# Fitting an antibody Fv to the toxin RelE

## The starting interface

The starting design is an antibody Fv whose heavy and light chains both rest against the addiction module toxin RelE from Pseudomonadota. Every structure and outcome here is a computed prediction, with no laboratory measurement behind it.

Target sequence: MRVISKKPLREFWQRHPESRPMLEDWFRKASGLSAISFPALRQSFGSADYVDGFTLFDVGGNRYRIAAVVHYDKQRMYVRQVMTHAECDRNDWRKK

Starting design: VH: QVQLQESGPGLVKPSQTLSLTCSFSGFSLTTGYYAVGWIRQPSGKGLEWLAYINYDDDKYYNPSLKSRLTISKDTSKNQVSLKITSVTAADTAVYFCARMRRGAYDYWGQGTLVTVSS VL: DIQMTQSTSSLSASVGDRVTITCRASQRLNYGAAWYQQKPGKAVKLLIYYANVLGSGVPSRFSGSGSGTDYTLTISSLQQEDFATYFCQQSDSIPFTFGQGTKLEIK

Predicted complex (target, then binder):
Amino acid sequence: MRVISKKPLREFWQRHPESRPMLEDWFRKASGLSAISFPALRQSFGSADYVDGFTLFDVGGNRYRIAAVVHYDKQRMYVRQVMTHAECDRNDWRKK
Amino acid sequence: QVQLQESGPGLVKPSQTLSLTCSFSGFSLTTGYYAVGWIRQPSGKGLEWLAYINYDDDKYYNPSLKSRLTISKDTSKNQVSLKITSVTAADTAVYFCARMRRGAYDYWGQGTLVTVSS
Amino acid sequence: DIQMTQSTSSLSASVGDRVTITCRASQRLNYGAAWYQQKPGKAVKLLIYYANVLGSGVPSRFSGSGSGTDYTLTISSLQQEDFATYFCQQSDSIPFTFGQGTKLEIK
């Protein structure tokens, strides 16, 4: 699946250098994914969750979260935000 | 333990506004990606989704009923309310509130019957 | 709107039977179907979400499967408490629509 883009991951690990290996692994795994649905995606990302049109990924043993919009018909994944688990729990990433 | 309970008027006259309250316990609409929704079931018929309101105060309505529906929450009281304006006999149903998580309704109230009659 | 169709309105079975209930969406679902159990006098119970994930506290004799437009609920060995009405639901787009229901009755 085409991940758009790597920029939010780079910006996050510049602020959290310890996250880089885990986020690069996530990017590699997501880029190689060819799931046609969310249930199929969960076969590769077993802790992935769906929240109001967003897919939330756990990264680094629940230390980090990636929020993305997934277009299964186009095989594209748009990274909305990369955050710590604490930032995700505050729900700031959903800004209206 | 998660519990939800509906309360409503039982009987409403045509053209009036139907007001429903969902009181819940065991979770909060302030965190945790929860929502509370309303589903109705006319006698001997299927389920019809009406609306939901989430932890972030986003409101979603069935487009076929949107002009008549208003959903709101009072997080301090753990309550969600639904109003349906200009009711007709077609609005006679059992009304359920339910908690939504992961795109599914994991806990439901027992339902409250509302009859629209002259 | 996405229509969810349960072609069978009622089904007769005996305790111990393997029962399969089907549901068809009018278009491909990205998030799969959910399944619910409704009994008179009891709260509706979530059985399956994301097409194949078992809800909390749901017995392992229940399972879900399917992709695209076709989804199934299976009860591997029917118990007396499983006689109920079963609904499928989609949450891909509003309005979140339900199937018409399949009533499972004792033969």

Numbering runs sequentially along each chain, not by an antibody convention.

The light chain covers a largely aromatic patch. Light Tyr31 lies against target Phe38, Tyr50 and Tyr72, while light Tyr50 meets target Phe38, Arg42 and Tyr50. In CDR-H3, heavy Arg101 and Arg102 form salt bridges with target Asp49. Heavy Tyr33 sits against a surface that includes target Val51 and Trp93, and CDR-H2 faces the oppositely charged target residues Asp52 and Arg94.

## CDR-H2 and CDR-H3 along target Asp49 to Asp52

Q: Trial 1 makes heavy Gly103Lys. Is predicted binding better, worse or tied?

A: Better. The glycine only grazes target Tyr50, whereas lysine packs against it. A long aliphatic chain ending in a positive charge suits an aromatic ring, which probably explains the gain. Elsewhere, heavy Tyr33 leaves target Leu56 and gains a hydrogen bond to target Asn91, while heavy Tyr52 and Asn54 lose theirs to target Asp52. This variant becomes the current lead.

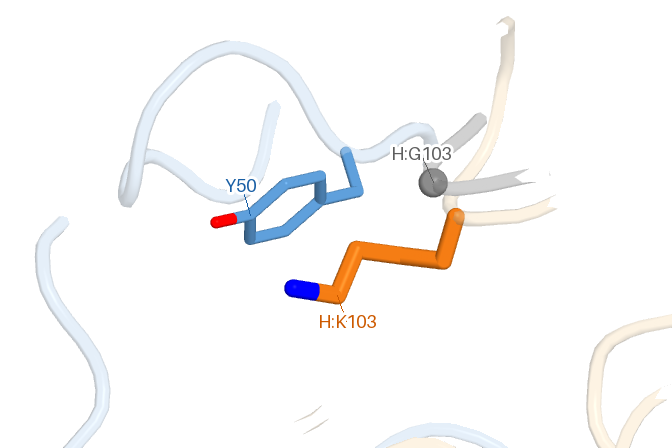
Heavy Gly103Lys beside target Tyr50, with the old side chain in gray, the new one in orange and the target in blue. Throughout, dashed lines are the polar contacts of just the one model drawn; the description keeps to bonds found in a majority of the models.

Q: Trial 2 pairs heavy Asn54Asp with heavy Ala104Ser. Should we expect a downgrade from the current lead?

A: Yes, a predicted downgrade. Heavy position 104 makes no lasting target contact with either side chain. At heavy position 54, a neutral amide near target Asp52 becomes a carboxylate, and heavy Asp56 also ends up close to that target acid. Repulsion is a plausible cause, although the substitutions are not tested apart. Neither is kept.

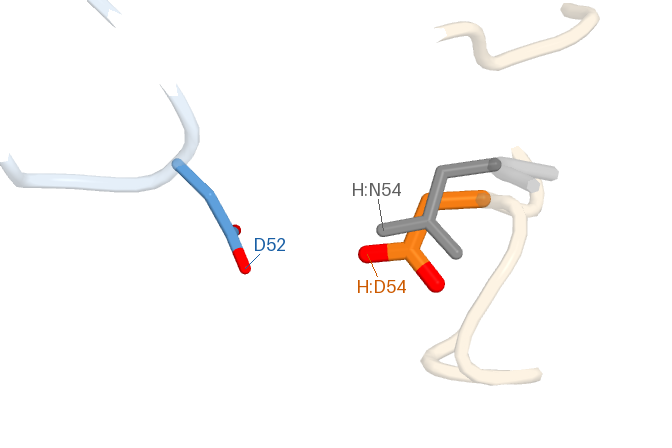
Heavy Asn54Asp beside target Asp52.

Q: Trial 3 combines heavy Arg101Tyr and light Leu29Asn. Would they be worth keeping?

A: No, predicted binding declines sharply. Heavy Arg101 forms a salt bridge with target Asp49 and a hydrogen bond to the backbone of target Tyr50. Tyrosine makes neither and only brushes the aspartate. Light position 29 skims target Ser37 before and after. The lost polar contacts are the visible change, but replacing the leucine could also unsettle its own loop.

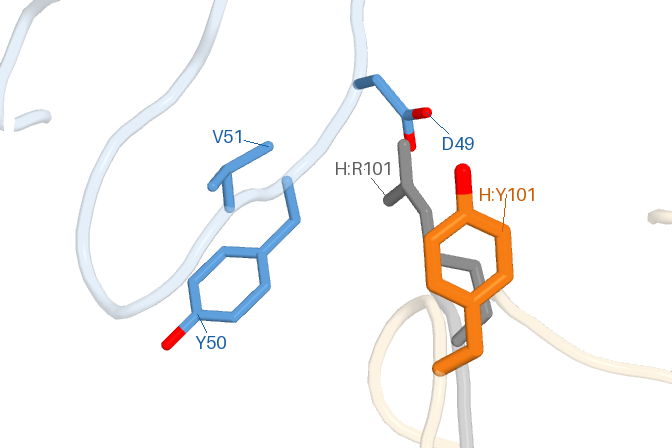
Heavy Arg101Tyr with target Asp49, Tyr50 and Val51.

Q: Trial 4 makes heavy Asn54Asp and heavy Tyr55Asp. Which tag fits the prediction: better, worse or tie?

A: Tie. Heavy Asp54 and Asp56 again sit near target Asp52. Heavy Tyr55 packs against target Arg94 and hydrogen-bonds to both it and target Asp52, and aspartate exchanges all this for a salt bridge with the arginine. Heavy Tyr33 also loses its bond to target Asn91. The new attraction may roughly offset these costs. The current lead stays.

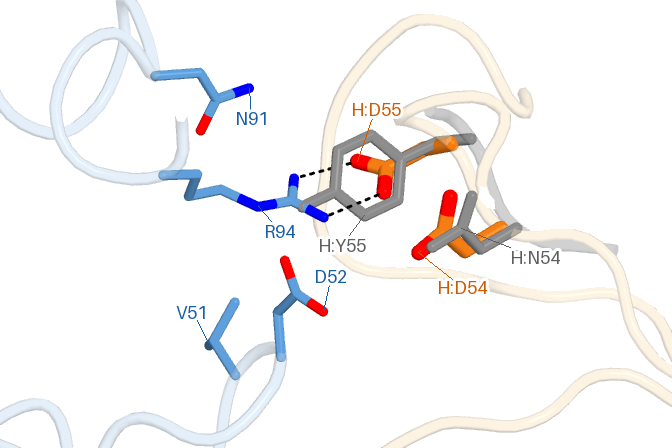
Heavy Tyr55Asp and Asn54Asp with target Asp52, Asn91 and Arg94.

Q: Does heavy Lys103His, in trial 5, count as a step down from the current lead?

A: Yes, it is predicted to bind less well. Both side chains lie against target Tyr50, so the contacts alone do not explain the difference. Histidine is shorter and usually neutral, and the reach or charge of lysine may suit the ring better. Lysine is retained.

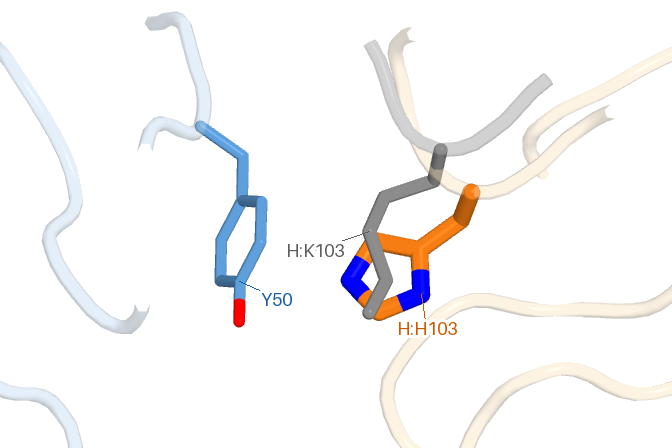
Heavy Lys103His beside target Tyr50.

## CDR-L1 near target Phe38, and the heavy loops near target Arg94

Q: Trial 6 brings heavy Gly32Gln and light Asn30Ile. If adopted, would they help binding?

A: Yes, predicted binding improves. Light Ile30 preserves the main-chain hydrogen bond with target Phe38 and the packing against target Tyr72, where a nonpolar side chain may fit better than an amide. Heavy Gln32 grazes target Asn91, as glycine does, and just reaches target Arg94. The gain comes even though heavy Arg101 loses its salt bridge to target Asp49 and heavy Asp56 approaches target Asp52. Neither substitution can take sole credit, and both enter the current lead.

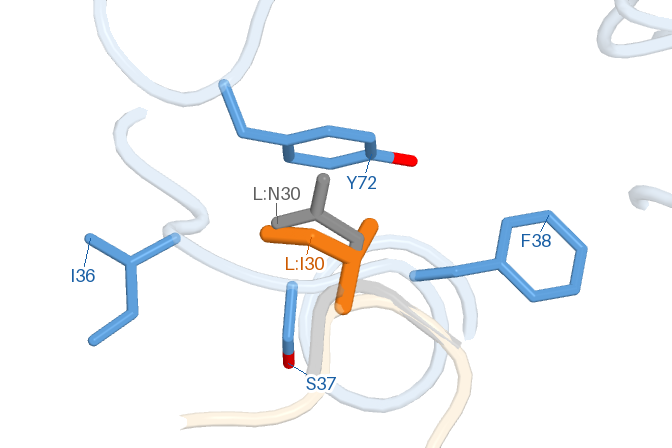
Light Asn30Ile with target Ile36, Ser37, Phe38 and Tyr72.

Q: Trial 7 makes heavy Tyr55Trp and light Ile30Met. Is the computed result better, worse or a tie?

A: Worse. Tryptophan still rests against target Arg94, but here it lacks the tyrosine's hydrogen bond to target Asp52. Methionine keeps the isoleucine's contacts with target Phe38 and Tyr72, though its flexible chain may fit less snugly. Either change could be responsible, and the pair is dropped.

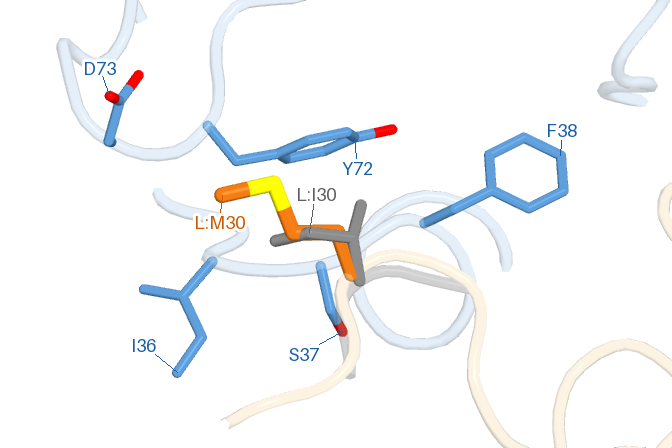
Light Ile30Met with target Phe38, Tyr72 and Asp73.

Q: Trial 8 is light Gly32Leu. Should it be considered a downgrade?

A: Yes, a large predicted downgrade. The glycine sits just within reach of target Pro39. With leucine, the complex cannot be modelled reliably, so there are no new contacts to interpret. There may be too little room for a bulky side chain, or the loop may need a backbone shape that glycine adopts easily. Glycine stays.

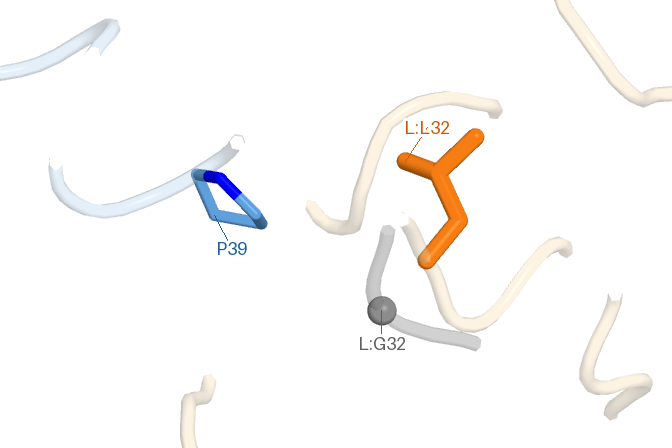
Light Gly32Leu beside target Pro39.

Q: Would light Ile30Ala, in trial 9, be worth keeping?

A: No, modelled binding declines. The hydrogen bond with target Phe38 survives, as befits a bond between backbones, and alanine still meets target Tyr72. With the partners unchanged, a likely reason is that a methyl group covers less of the ring. Isoleucine stays, and together with trial 7 this suggests that its branched shape may matter as well as its size.

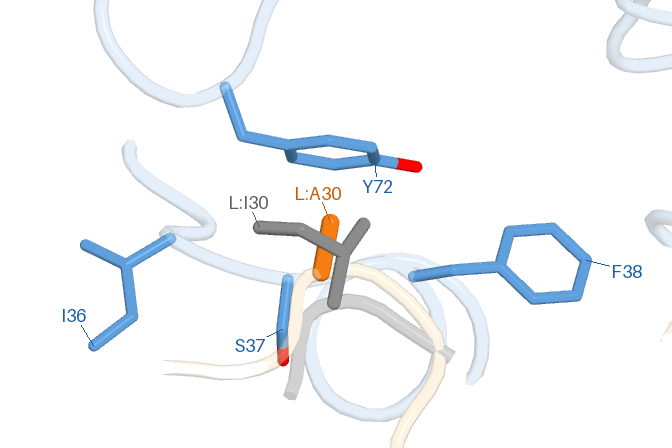
Light Ile30Ala with target Ile36, Ser37, Phe38 and Tyr72.

Q: Trial 10 combines heavy Gln32Met, heavy Tyr55Trp and light Ser91Leu. Is predicted binding better, worse or level?

A: Better. Where glutamine only skims target Asn91 and Arg94, heavy Met32 settles against target Val51, Phe54, Trp93 and Arg94, a mostly hydrophobic cluster suited to a flexible nonpolar chain. Heavy Trp55 keeps the packing against target Arg94 and, this time, the hydrogen bond to target Asp52. Light position 91 has no persistent target contact in either form. Methionine offers the clearest explanation, but its effect is not isolated. All three join the current lead.

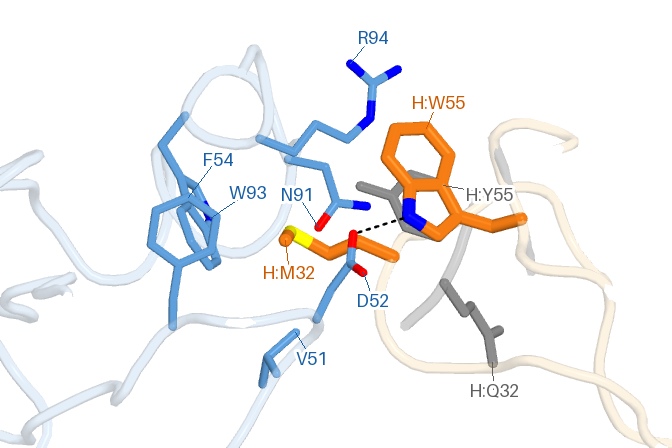
Heavy Gln32Met and Tyr55Trp with target Val51, Asp52, Phe54, Trp93 and Arg94, the old binder overlaid on the new pose.

## CDR-L2 at target Arg42, with CDR-H2 and CDR-L1

Q: Trial 11 makes heavy Asp56Ile and light Val53Tyr. Is this a downgrade from the current lead?

A: Yes, and a large one in the prediction. Locally, both changes look reasonable: isoleucine removes a negative charge near target Asp52 and brushes target Arg94, while tyrosine turns a faint contact with target Arg42 into packing. Heavy Arg101 even regains its salt bridge with target Asp49. However, heavy Met32 leaves target Phe54, and target Asp49 loses its packing with heavy Arg102 and its hydrogen bond from light Tyr50. These shifts may outweigh the gains, though they do not clearly explain so large a drop. Both substitutions are discarded.

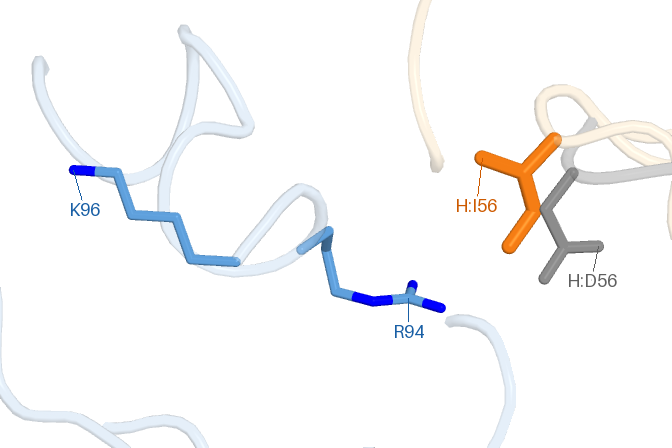
Heavy Asp56Ile with target Arg94 and Lys96.

Q: Trial 12 introduces light Arg28Tyr and light Tyr50Pro. Are they worth adopting?

A: No, predicted binding falls steeply, and the variant's placement is uncertain. In the current lead, light Arg28 has only slight contact with target Ile36. Light Tyr50, by contrast, packs against target Phe38, Arg42 and Tyr50 and hydrogen-bonds to target Asp49 and the backbone of target Tyr50. Proline has no aromatic ring or hydroxyl and constrains the backbone, making it the likelier cause, though unproven.

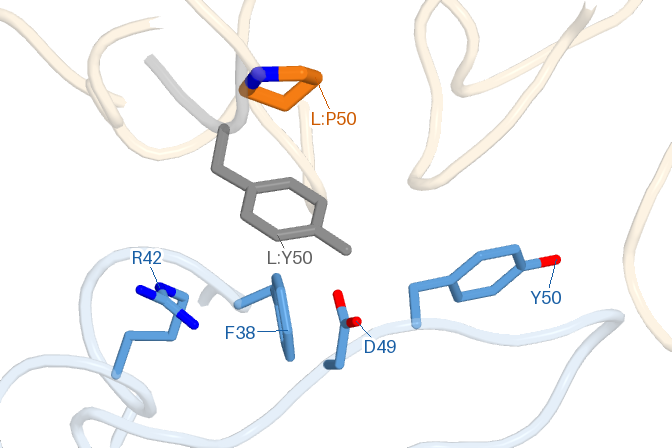
Light Tyr50Pro with target Phe38, Arg42, Asp49 and Tyr50, the variant overlaid on the earlier design's pose.

## CDR-H1 at target Val51, and the loops around it

Q: Trial 13 makes heavy Tyr33Phe, Asn54Asp and Arg102Asn. How should the prediction be tagged: better, worse or tie?

A: Worse, by a wide margin, and no dependable binding arrangement emerges. In the current lead, heavy Tyr33 rests on target Val51, heavy Asn54 hydrogen-bonds to target Asp52, and heavy Arg102 forms a salt bridge with target Asp49. Removing a positive charge and adding a negative one along this acidic stretch probably hurts, though the lost tyrosine hydroxyl may contribute. None is carried forward.

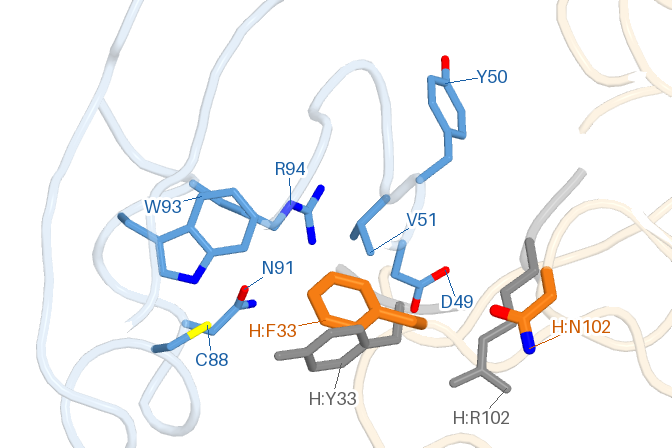
Heavy Tyr33Phe and Arg102Asn with target Asp49, Tyr50, Val51 and Trp93.

Q: Trial 14 combines heavy Tyr33Asn, light Arg28Thr and light Gly32Ala. Should we call it a downgrade?

A: Yes, computed binding is much poorer. Heavy Asn33 still meets target Val51 and adds packing and a hydrogen bond with target Arg94. Light Thr28 loses the arginine's faint contact with target Ile36, and light Ala32 now lies against target Pro39. These contacts do not account for the decline. Losing an aromatic ring may matter, and both variants that replace light Gly32 fare badly, so even a methyl group may be unwelcome there. The current lead stands.

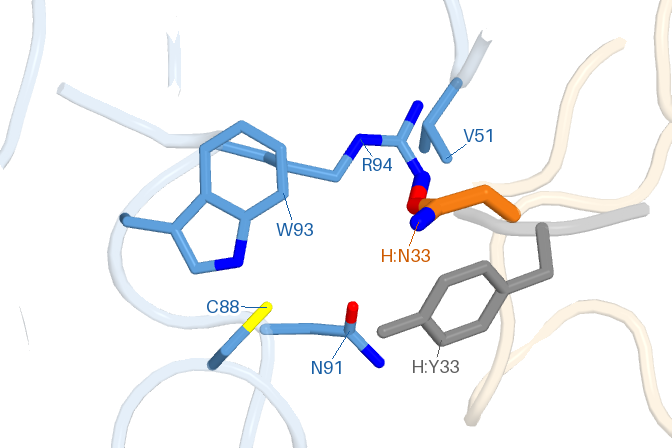
Heavy Tyr33Asn with target Val51, Trp93 and Arg94.

Q: Trial 15 makes heavy Met32Leu and light Tyr50Phe. Would keeping them benefit binding?

A: No, predicted binding declines. Leucine stays in the same cluster, gaining target Asn91 but losing target Phe54. Phenylalanine holds on to target Phe38 and Tyr50, but gives up target Arg42 and the hydrogen bonds to target Asp49 and the target Tyr50 backbone. The reach of methionine, the hydroxyl of tyrosine or both appear useful, and both residues stay.

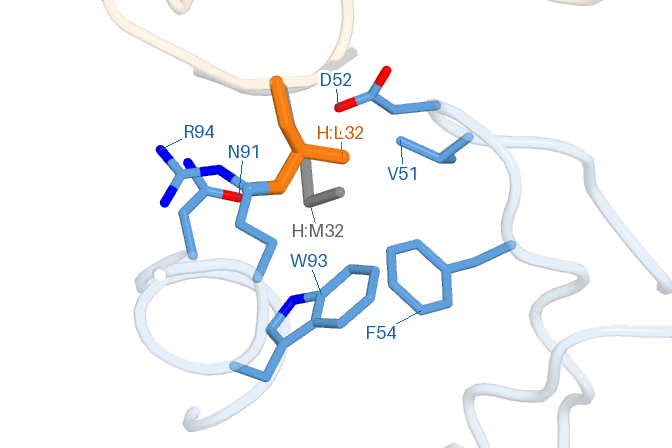
Heavy Met32Leu with target Val51, Phe54, Asn91, Trp93 and Arg94.

## CDR-H3 at target Asp49 and Tyr50, and the flanking loops

Q: Trial 16 pairs heavy Arg102Val with heavy Lys103Met. Is modelled binding better, worse or tied?

A: Far worse, and the Fv can no longer be placed with confidence. Valine cannot reproduce the arginine's salt bridge with target Asp49, and methionine offers target Tyr50 a long chain without lysine's charge. Positive charge on this loop therefore seems important, although the two losses cannot be separated. The pair is set aside.

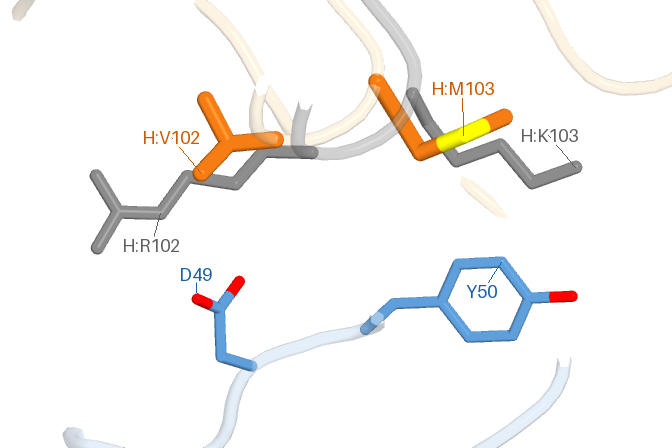
Heavy Arg102Val and Lys103Met with target Asp49 and Tyr50.

Q: Trial 17 makes heavy Ala35Arg, Trp55Asn and Lys103Arg. Does that amount to a step down from the current lead?

A: Yes, a large predicted step down. Heavy Ala35 has no stable target contact, while arginine there forms a salt bridge with target Asp52 but also nears the positive target Arg94. Heavy Asn55 merely grazes target Asn91 and Arg94, losing the tryptophan's packing and hydrogen bond. Heavy Arg103 stays against target Tyr50 and adds a hydrogen bond to it. Among other shifts, heavy Met32 leaves target Phe54 and heavy Arg102 stops packing against target Asp49, as in trial 11. Lost packing and repulsion may outweigh the new polar contacts. Nothing is kept.

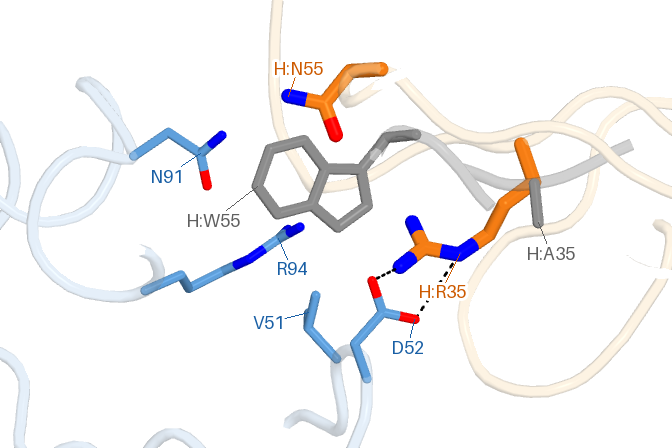
Heavy Trp55Asn and Ala35Arg with target Asp52, Asn91 and Arg94.

Q: Trial 18 is light Leu29Gly. Would it be worth keeping?

A: No, predicted binding drops greatly. Leucine only skims target Ser37, so glycine gives up little direct contact. Yet across the interface, heavy Met32 loses target Val51 and Phe54, and heavy Asn54 loses its hydrogen bond to target Asp52. The leucine probably supports CDR-L1 from within and so helps seat the whole Fv, which would also fit the poor result with asparagine in trial 3.

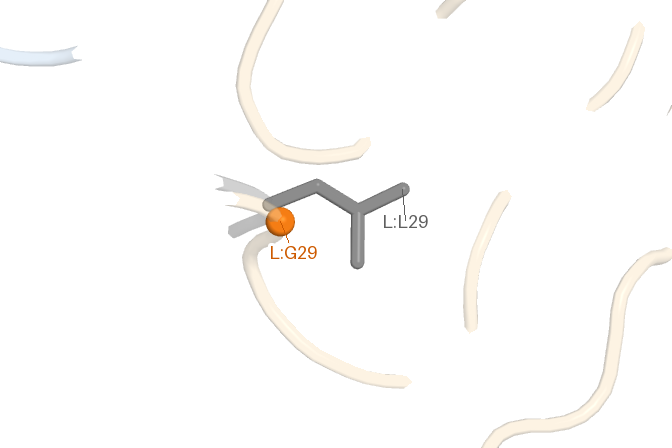
Light Leu29Gly, with no target residue near enough to be drawn.

## The whole interface

The best design is the one from trial 10: VH: QVQLQESGPGLVKPSQTLSLTCSFSGFSLTTMYYAVGWIRQPSGKGLEWLAYINWDDDKYYNPSLKSRLTISKDTSKNQVSLKITSVTAADTAVYFCARMRRKAYDYWGQGTLVTVSS VL: DIQMTQSTSSLSASVGDRVTITCRASQRLIYGAAWYQQKPGKAVKLLIYYANVLGSGVPSRFSGSGSGTDYTLTISSLQQEDFATYFCQQLDSIPFTFGQGTKLEIK

It carries heavy Gly32Met (by way of glutamine), Tyr55Trp and Gly103Lys, with light Asn30Ile and Ser91Leu. Its interface is modelled with confidence, and it is predicted to bind far better than the starting design.

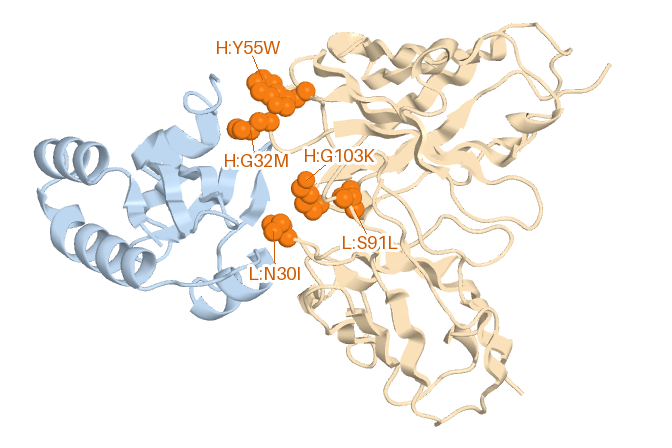
The whole final complex, with the target in pale blue, the binder in pale orange and the side chains that differ from the start as orange spheres.

At the center of the site, the predictions favor long, positive side chains: heavy Arg102 at target Asp49, heavy Lys103 against target Tyr50, and probably heavy Arg101 alongside. Around target Phe38 and Tyr72, they favor aromatic and branched nonpolar residues, supplied by light Tyr50 with its hydroxyl, light Ile30 and the unvaried light Tyr31. Around target Val51, Phe54, Trp93 and Arg94, they favor flexible, nonpolar heavy Met32 with rings at heavy positions 33 and 55, while neutral heavy Asn54 hydrogen-bonds to target Asp52. Many of these preferences rest on combined substitutions and remain inferences.

The predictions disfavor stripping charge from CDR-H3, adding an uncompensated acid beside target Asp52, and shrinking light Ile30. They also favor leaving light Leu29 and Gly32 alone, slight as their target contacts are, and avoiding new contacts that come at the expense of the packing at target Asp49 and Phe54.